Mutating a nanobody against Rhabditida profilin

The target is profilin from Rhabditida: MSGWNAYIDNLMSSSDGIKKAAIIGYPDASVWAHSEGAALFNVIEPELKKFASLFDNINAVPSTGADLEGIHYIVPRIDENLIFGKKDKSGFFAAKTKSVILIAIYEGENAVGSEVRSAVEKLAEYLTDSGY

The starting nanobody, numbered sequentially along its chain, is: QVQLQESGGGLVQAGGSLRLSCTTSGFKGNYFIDSWFRQAPGEEREFVGAIGLAGDRTDYADSVKGRFTISRDNAKNTFYLQMNSLKTEDTAVYYCAKASRLRGYRSESAYEYWGQGTQVTVSS

The predicted pose of the binder on its target:
């Protein structure tokens, strides 16, 4: 777990817009690491399990949206193993590898979102190449 | 304003030890691999070893395996090369570098940022 905090620090430093980040196991939704102040993932365990299960049928997710930390996000876009959620000026990008889901919650305009997506995708690629 | 700076090089007798340091600054969160390379006069730059961001993933060139150890201290933005049982063929300029991706990290072409180098001379 301590080594996994380095990846959280990496995400948080990739964009000033990233406010929270977490890494959870797939499919069990166990919390592997999270940023300071993101402890709500642990408090809302059924929500995290439901969130992880979205990746089981990702094409259905735009029709239902996604919930994180008690907040409902619309999902205007998905890609292979990637979910983009949006709520007002906030959003998230979540990417799944074989073993984990990376979650970054951000605030900002479209340029911030593009920056966050890039950070999440690059870390997902690195972890995938590392066998996760 | 990305920077890498090596230190700790010098002259040492065969069988001796040295520890090199690479202090980095200005890097944002897309650099996952820290590496050491070396270059002897008239030779191409060659891979020495690498370590992953979490410190749990190390790799070494066959010529240094068992003698050299890479470590990192993320709080100090510094990574190290501990060189033991030094041989005269270890004489080279040692460079530190960072890569953003795992693929190709053994090749110098994977790296866009390099330190200035530090000389290690192993005398017999």
């Amino acid at each position: 777990m301590s080594g996994w905090n380095a990846y959280i620090d990496n995400l948080m430093s990739s964009s000033d817009g990233i406010k929270k980040a977490a890494i959870i196991g797939y499919p069990d939704a166990s919390v592997w690491a999270h940023s300071e102040g993101a402890a709500l993932f642990n408090v809302i365990e059924p929500e995290l399990k439901k969130f992880a299960s979205l990746f089981d049928n990702i094409n259905a997710v735009p029709s239902t949206g996604a919930d994180l930390e008690g907040i409902h996000y619309i999902v205007p876009r998905i890609d292979e193993n990637l979910i983009f959620g949006k709520k007002d000026k906030s959003g998230f990008f979540a990417a799944k590898t074989k073993s984990v889901i990376l979650i970054a919650i951000y605030e900002g305009e479209n340029a911030v979102g593009s920056e966050v997506r890039s950070a999440v995708e690059k870390l997902a690629e690195y972890l995938t190449d590392s066998g996760y | 304003q990305v920077q890498l700076q090596e230190s700790g090089g010098g002259l040492v007798q065969a069988g001796g030890s040295l520890r090199l340091s690479c202090t980095t600054s200005g890097f944002k969160g897309n650099y996952f691999i820290d590496s050491w390379f070396r270059q002897a006069p008239g030779e191409e730059r060659e891979f020495v070893g690498a370590i992953g961001l979490a410190g749990d993933r190390t790799d070494y060139a066959d010529s240094v395996k068992g003698r050299f150890t890479i470590s990192r201290d993320n709080a100090k933005n510094t990574f190290y090369l501990q060189m033991n049982s030094l041989k005269t063929e270890d004489t080279a300029v040692y460079y530190c570098a960072k890569a953003s991706r795992l693929r190709g990290y053994r090749s110098e072409s994977a790296y866009e940022y390099w330190g200035q180098g530090t000389q290690v001379t192993v005398s017999s």

All structures and binding effects described here are inferred by computation, not observed in experiments.

Round 1 makes the binder mutation F32->Q in CDR1, where the phenylalanine rests against target residues N10, K122, L123 and Y126. The variant is predicted to perform far worse than the starting design, which remains the current lead. It cannot be placed on profilin with confidence, so its contacts are unknown. A flexible, polar glutamine probably cannot replace the broad nonpolar face of the ring.

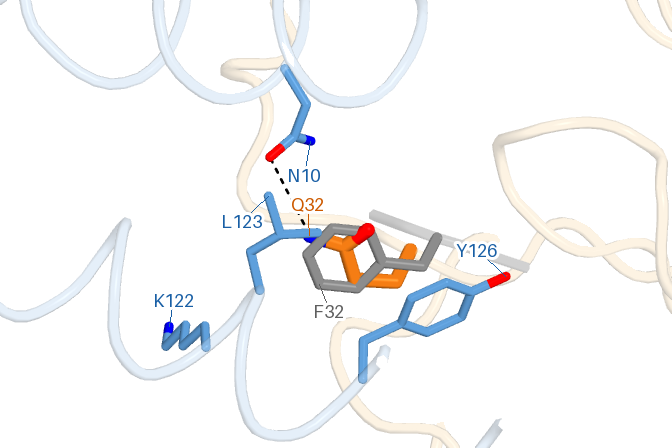
F32->Q near target N10, K122, L123 and Y126, with the old side chain in gray, the new one in orange and target residues in blue. Only one of the repeated predictions is pictured each time, with dashes for its possible hydrogen bonds; the text follows the consensus of the predictions, so the two can differ.

Round 2 tries R57->K in CDR2, where the arginine lies against target S130. Set against the current lead, predicted binding is stronger. The lysine keeps that contact and adds a hydrogen bond to the backbone of S130. Both side chains are positive, so the gain likely reflects a better fit of lysine's compact tip. K57 is carried forward.

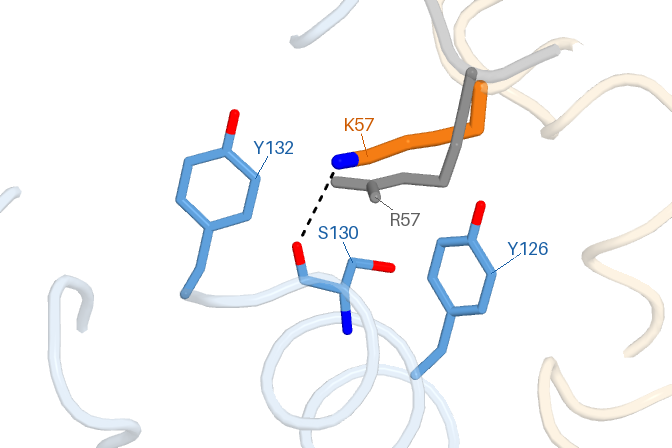
R57->K with target Y126, S130 and Y132.

Round 3 brings R103->N to CDR3, replacing an arginine that forms a salt bridge with target D129. Compared with the current lead, the mutation is predicted to reduce affinity. Asparagine, shorter and neutral, hardly reaches D129, and losing the charge pair is the likely cost. R103 stays.

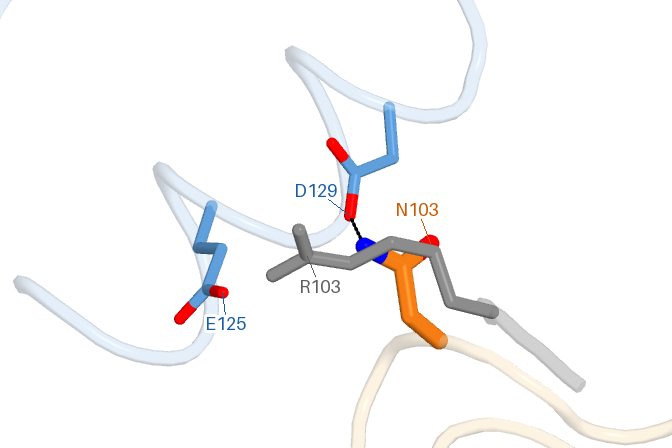
R103->N with target E125 and D129.

Round 4 tests L102->W in CDR3. The leucine sits against target Y126, D129 and S130. Swap in tryptophan and the nanobody is expected to end up a weaker binder. The indole meets the same residues and hydrogen bonds to S130, while binder R101 gains contact with target E125 and a salt bridge to D129. Binder K57, however, loses its hydrogen bond to S130. The large ring may disturb its neighbors at a cost the added contacts do not repay, and L102 is kept.

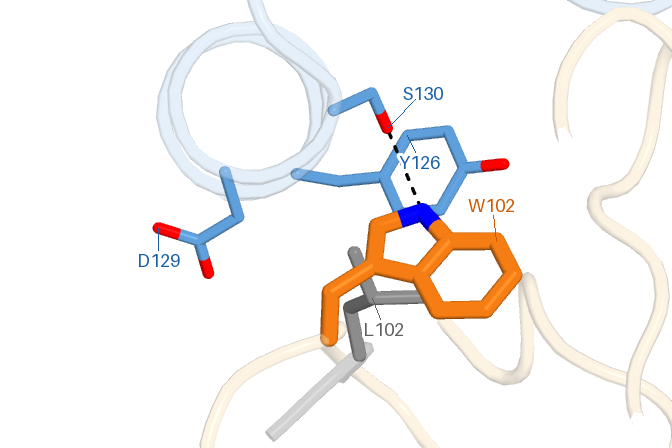
L102->W with target Y126, D129 and S130.

Round 5 introduces N30->H in CDR1, where the asparagine leans on target K122. The variant is modelled to bind about as well as the current lead. Histidine touches target A119 as well as K122, but the extra surface seems to bring no net benefit. The lead is unchanged.

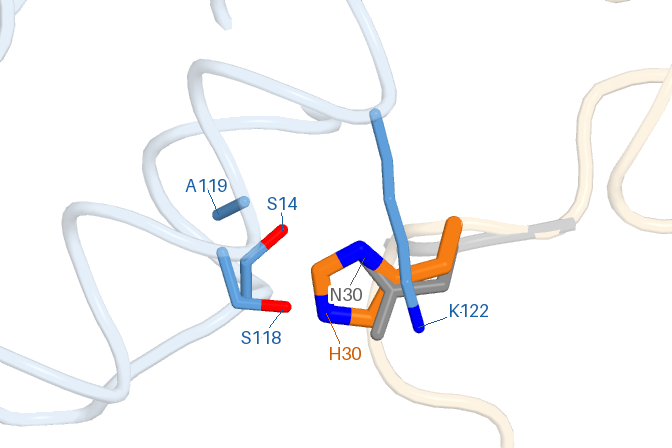
N30->H with target S14, S118, A119 and K122.

Round 6 pairs K28->S with N30->D in CDR1. The lysine only grazes target S13 and S14, and the asparagine contacts target K122. This variant is predicted to perform far worse than the current lead. S28 has no lasting contact with profilin, while D30 stays against K122 and forms a salt bridge with it. A new charge pair is thus no guarantee of improvement, though this round alone cannot assign the loss to either mutation. Neither is kept.

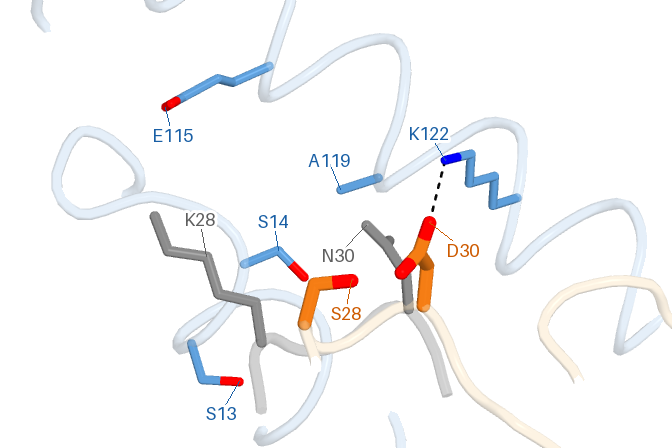
K28->S and N30->D with target S13, S14, E115, A119 and K122.

Round 7 combines F32->D and L102->Y. The phenylalanine contacts target N10, K122, L123 and Y126, and the leucine contacts Y126, D129 and S130. Next to the current lead, computed binding is far weaker. No reliable bound arrangement emerges, and the pair is dropped. Putting a charge where an aromatic ring was packed is a plausible cause, in line with round 1, but the tyrosine's share is unknown.

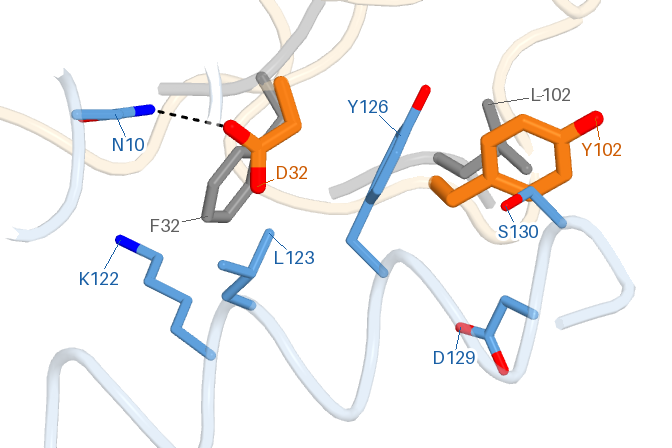
F32->D and L102->Y with target N10, K122, L123, Y126, D129 and S130.

Round 8 makes G29->F in CDR1, at a glycine that lightly brushes target N10, S13 and S14. The mutation is predicted to lower affinity relative to the current lead. The new ring does settle against S14, but a small polar serine offers it little hydrophobic surface, and the loop may need glycine's backbone freedom. G29 remains.

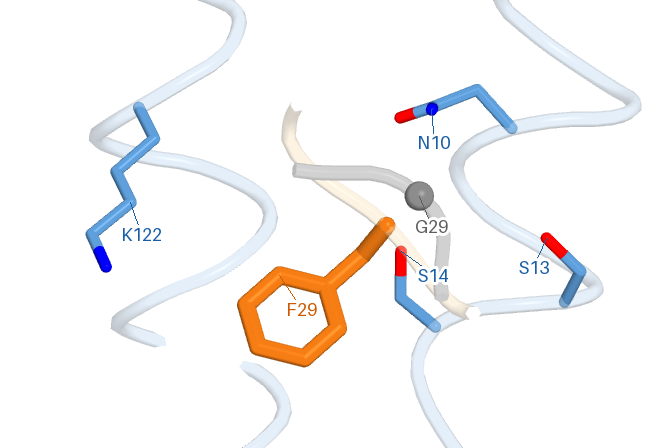
G29->F with target N10, S13, S14 and K122.

Round 9 takes K28->S alone, removing the lysine that skims target S13 and S14. With serine swapped in, the nanobody ends up a far weaker binder in the prediction, so K28 stays. S28 again makes no stable contact. This mutation could by itself account for round 6, yet the lysine's faint contacts do not explain so large a loss. Attraction to nearby target E115 or an effect on loop shape are possibilities.

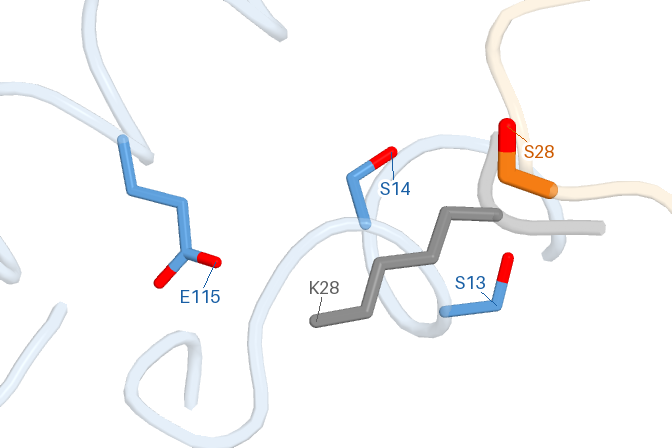
K28->S with target S13, S14 and E115.

Round 10 tries N30->W, replacing the asparagine beside target K122. Versus the current lead, the variant is expected to bind far worse, and it is set aside. Tryptophan spreads over target S118, A119 and K122, so it does not lack contact. Since histidine is tolerated here, the larger indole may exceed the room available and keep the loop from seating well.

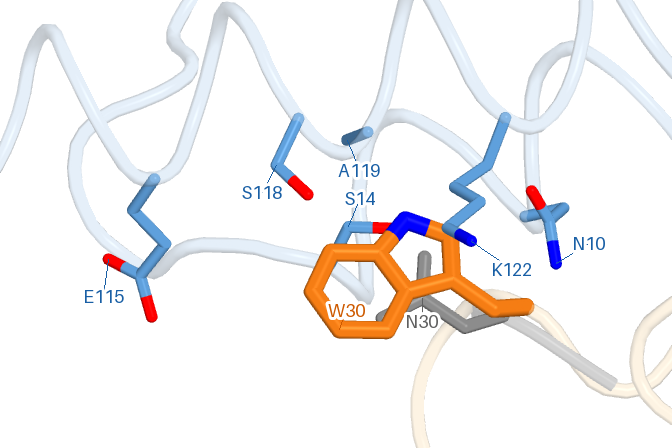
N30->W with target N10, S14, E115, S118, A119 and K122.

Round 11 tests A54->V in CDR2, where the alanine touches target G3 and Y7. The variant's predicted performance is roughly on par with the current lead. Valine meets the same residues, suggesting that this spot accepts a little more nonpolar bulk without rewarding it. A54 is retained.

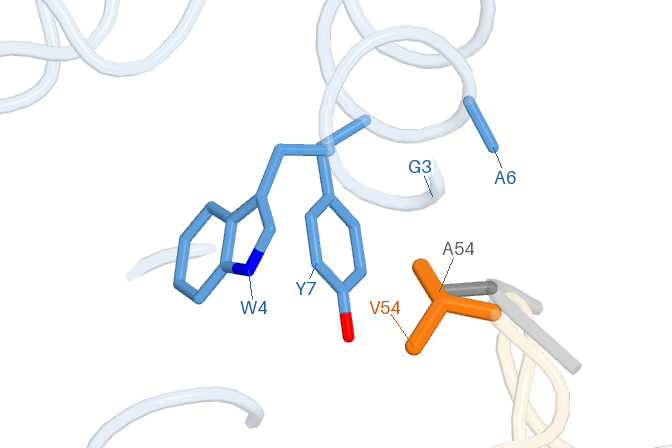
A54->V with target G3, W4, A6 and Y7.

Round 12 joins G52->F in CDR2 with A110->E in CDR3. The glycine scarcely touches target Y126, and the alanine has no persistent target contact. Against the current lead, modelled binding comes out stronger. F52 still only grazes Y126, and E110 finds no steady partner on profilin. Elsewhere, binder N30 gains contact with target A119, and binder K57 loses its hydrogen bond to target S130. These contacts do not readily explain the gain, which may come indirectly through loop shape. Both mutations are carried forward, with neither credited alone.

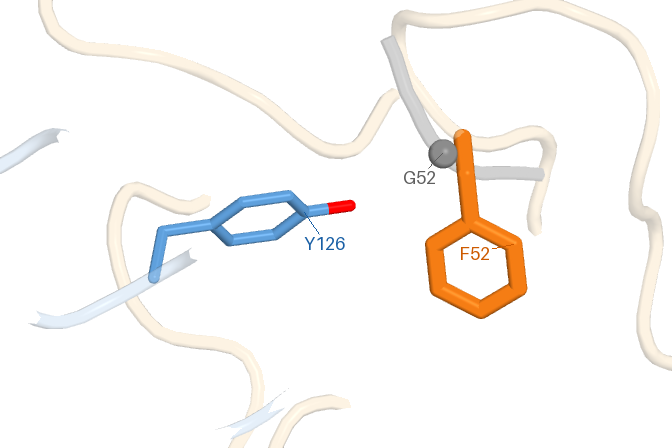
G52->F with target Y126.

Round 13 places S100->D and L102->D in CDR3. The serine is at the fringe of target Y126, while the leucine lies on Y126, D129 and S130. The pair is predicted to reduce affinity sharply from that of the current lead, and is discarded. D100 forms a salt bridge with target K122, and D102 keeps Y126 and hydrogen bonds to S130 but leaves D129. Binder F52 settles onto Y126, while binder K28 loses a salt bridge it makes in the lead with target E115, and binder N30 loses target A119. Added negative charge near the acidic D129, along with the loss of leucine's nonpolar surface, may outweigh the new bonds.

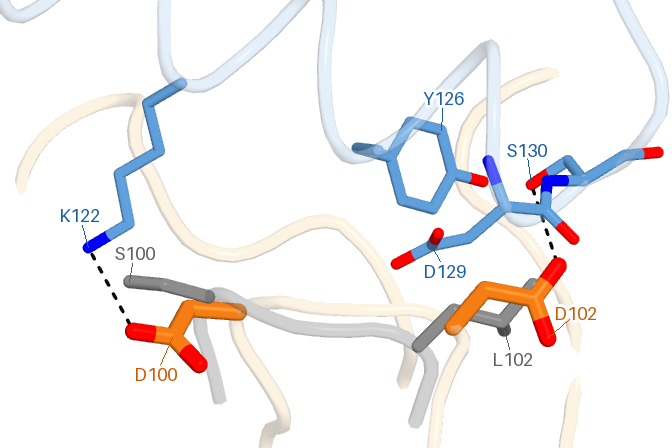
S100->D and L102->D with target K122, Y126, D129 and S130.

Round 14 combines G29->S with the reversion F52->G. G29 makes only glancing contact with target N10, S13 and S14, as F52 does with Y126. Swap in both and the expected result is a weaker binder than the current lead. S29 hydrogen bonds to S14 and, through its backbone, to N10, and binder K57 recovers its contact and hydrogen bond with target S130. Meanwhile binder K28 loses target S14 and E115, and binder N30 loses target A119. Either mutation could be shifting the loops unfavorably, and neither is adopted.

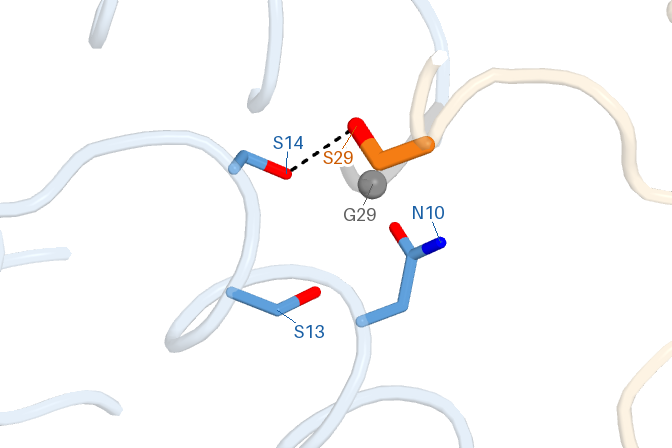
G29->S with target N10, S13 and S14.

Round 15 makes N30->G, removing a side chain that now rests on target A119 and K122. Versus the current lead, the variant is predicted to bind better. The G30 backbone hydrogen bonds to target N10 and K122, and the backbone of binder Y31 also bonds to N10, although binder K28 gives up its salt bridge with target E115. Glycine probably lets the main chain lie closer to the target, which fits the lack of benefit from larger residues here. G30 joins the lead.

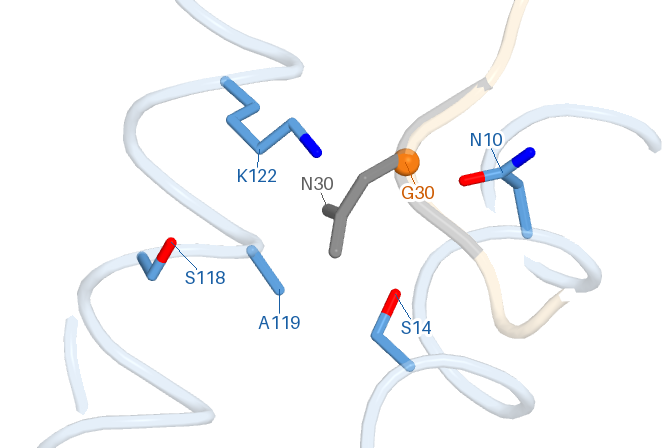
N30->G with target N10, S14, S118, A119 and K122.

Round 16 pairs L53->W in CDR2 with R103->K in CDR3. The leucine nestles against target A6, Y7 and N10, and the arginine forms its salt bridge with target D129. The variant is computed to perform worse than the current lead and is not kept. W53 retains the leucine's contacts and adds a hydrogen bond to the A6 backbone, and binder R101 gains contact with target E125. K103 touches D129 but makes no salt bridge. That loss echoes round 3 and may be the cause, though the tryptophan could also contribute.

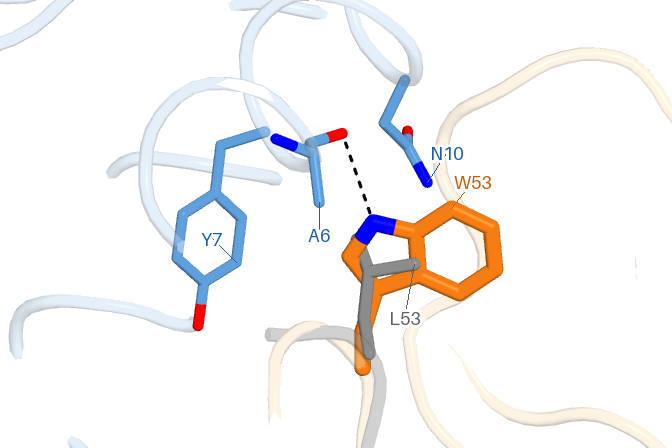
L53->W with target A6, Y7 and N10.

Round 17 tries K28->Y, where the lysine now lies against target S14. Beside the current lead, predicted binding is weaker. Tyrosine contacts target S13 instead, binder F27 picks up target S15 and D16, and the backbone of binder G29 loses a hydrogen bond to S13. The ring appears to reposition the loop and, like serine, it removes a positive charge. K28 is kept.

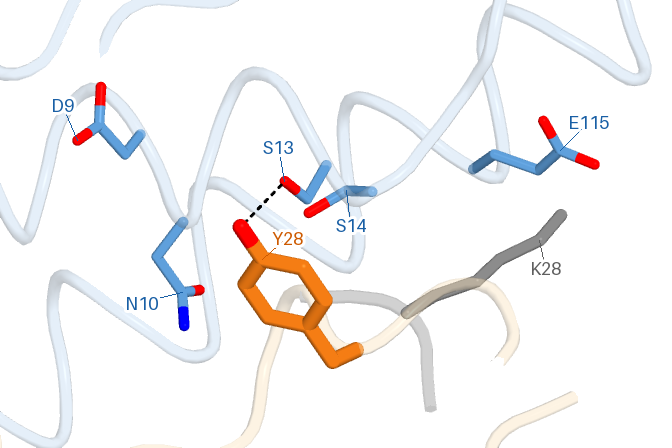
K28->Y with target D9, N10, S13, S14 and E115.

The best design overall is the lead from round 15, carrying N30->G, G52->F, R57->K and A110->E. It is predicted to bind far better than the starting nanobody, and its interface is modelled with confidence. Its sequence is: QVQLQESGGGLVQAGGSLRLSCTTSGFKGGYFIDSWFRQAPGEEREFVGAIFLAGDKTDYADSVKGRFTISRDNAKNTFYLQMNSLKTEDTAVYYCAKASRLRGYRSESEYEYWGQGTQVTVSS

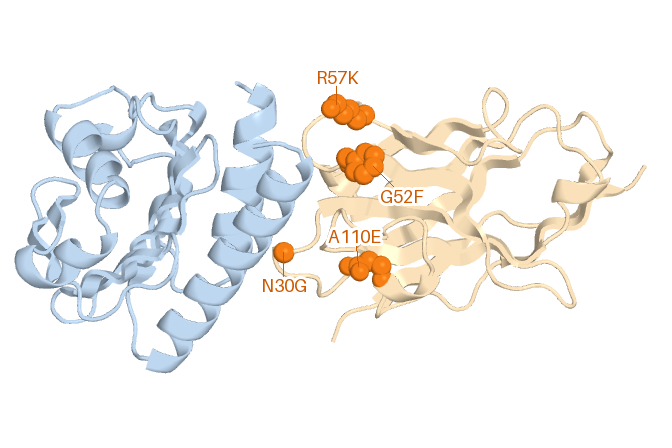
The final complex, with profilin in pale blue, the nanobody in pale orange and the side chains that differ from the start as orange spheres.

Against this helical face of profilin, the predictions favor a nonpolar center. Binder F32 supplies an aromatic ring against target N10, K122, L123 and Y126, with binder I33 and L102 also on Y126. Binder L53 covers target A6, Y7 and N10, and either alanine or valine suits position 54 beside Y7. In CDR1, the predictions favor lysine at 28 and glycines at 29 and 30, where the backbone of binder residues 29 to 31 hydrogen bonds to target N10, S13 and K122. At the acidic patch they favor arginine, with binder R103 paired to target D129 and the unmutated R101 paired to E125. They also favor K57, and F52 together with E110, although none of these makes a firm target contact in the final model.

The changes to avoid, as modelled, are polar or charged replacements for binder F32, loss of K28 or of the R103 salt bridge, phenylalanine at 29, tryptophan at 30 or 102, and aspartates at 100 and 102 together. Extra contacts often accompany weaker predicted binding here, and this surface appears to prefer closely fitting loops to added bulk.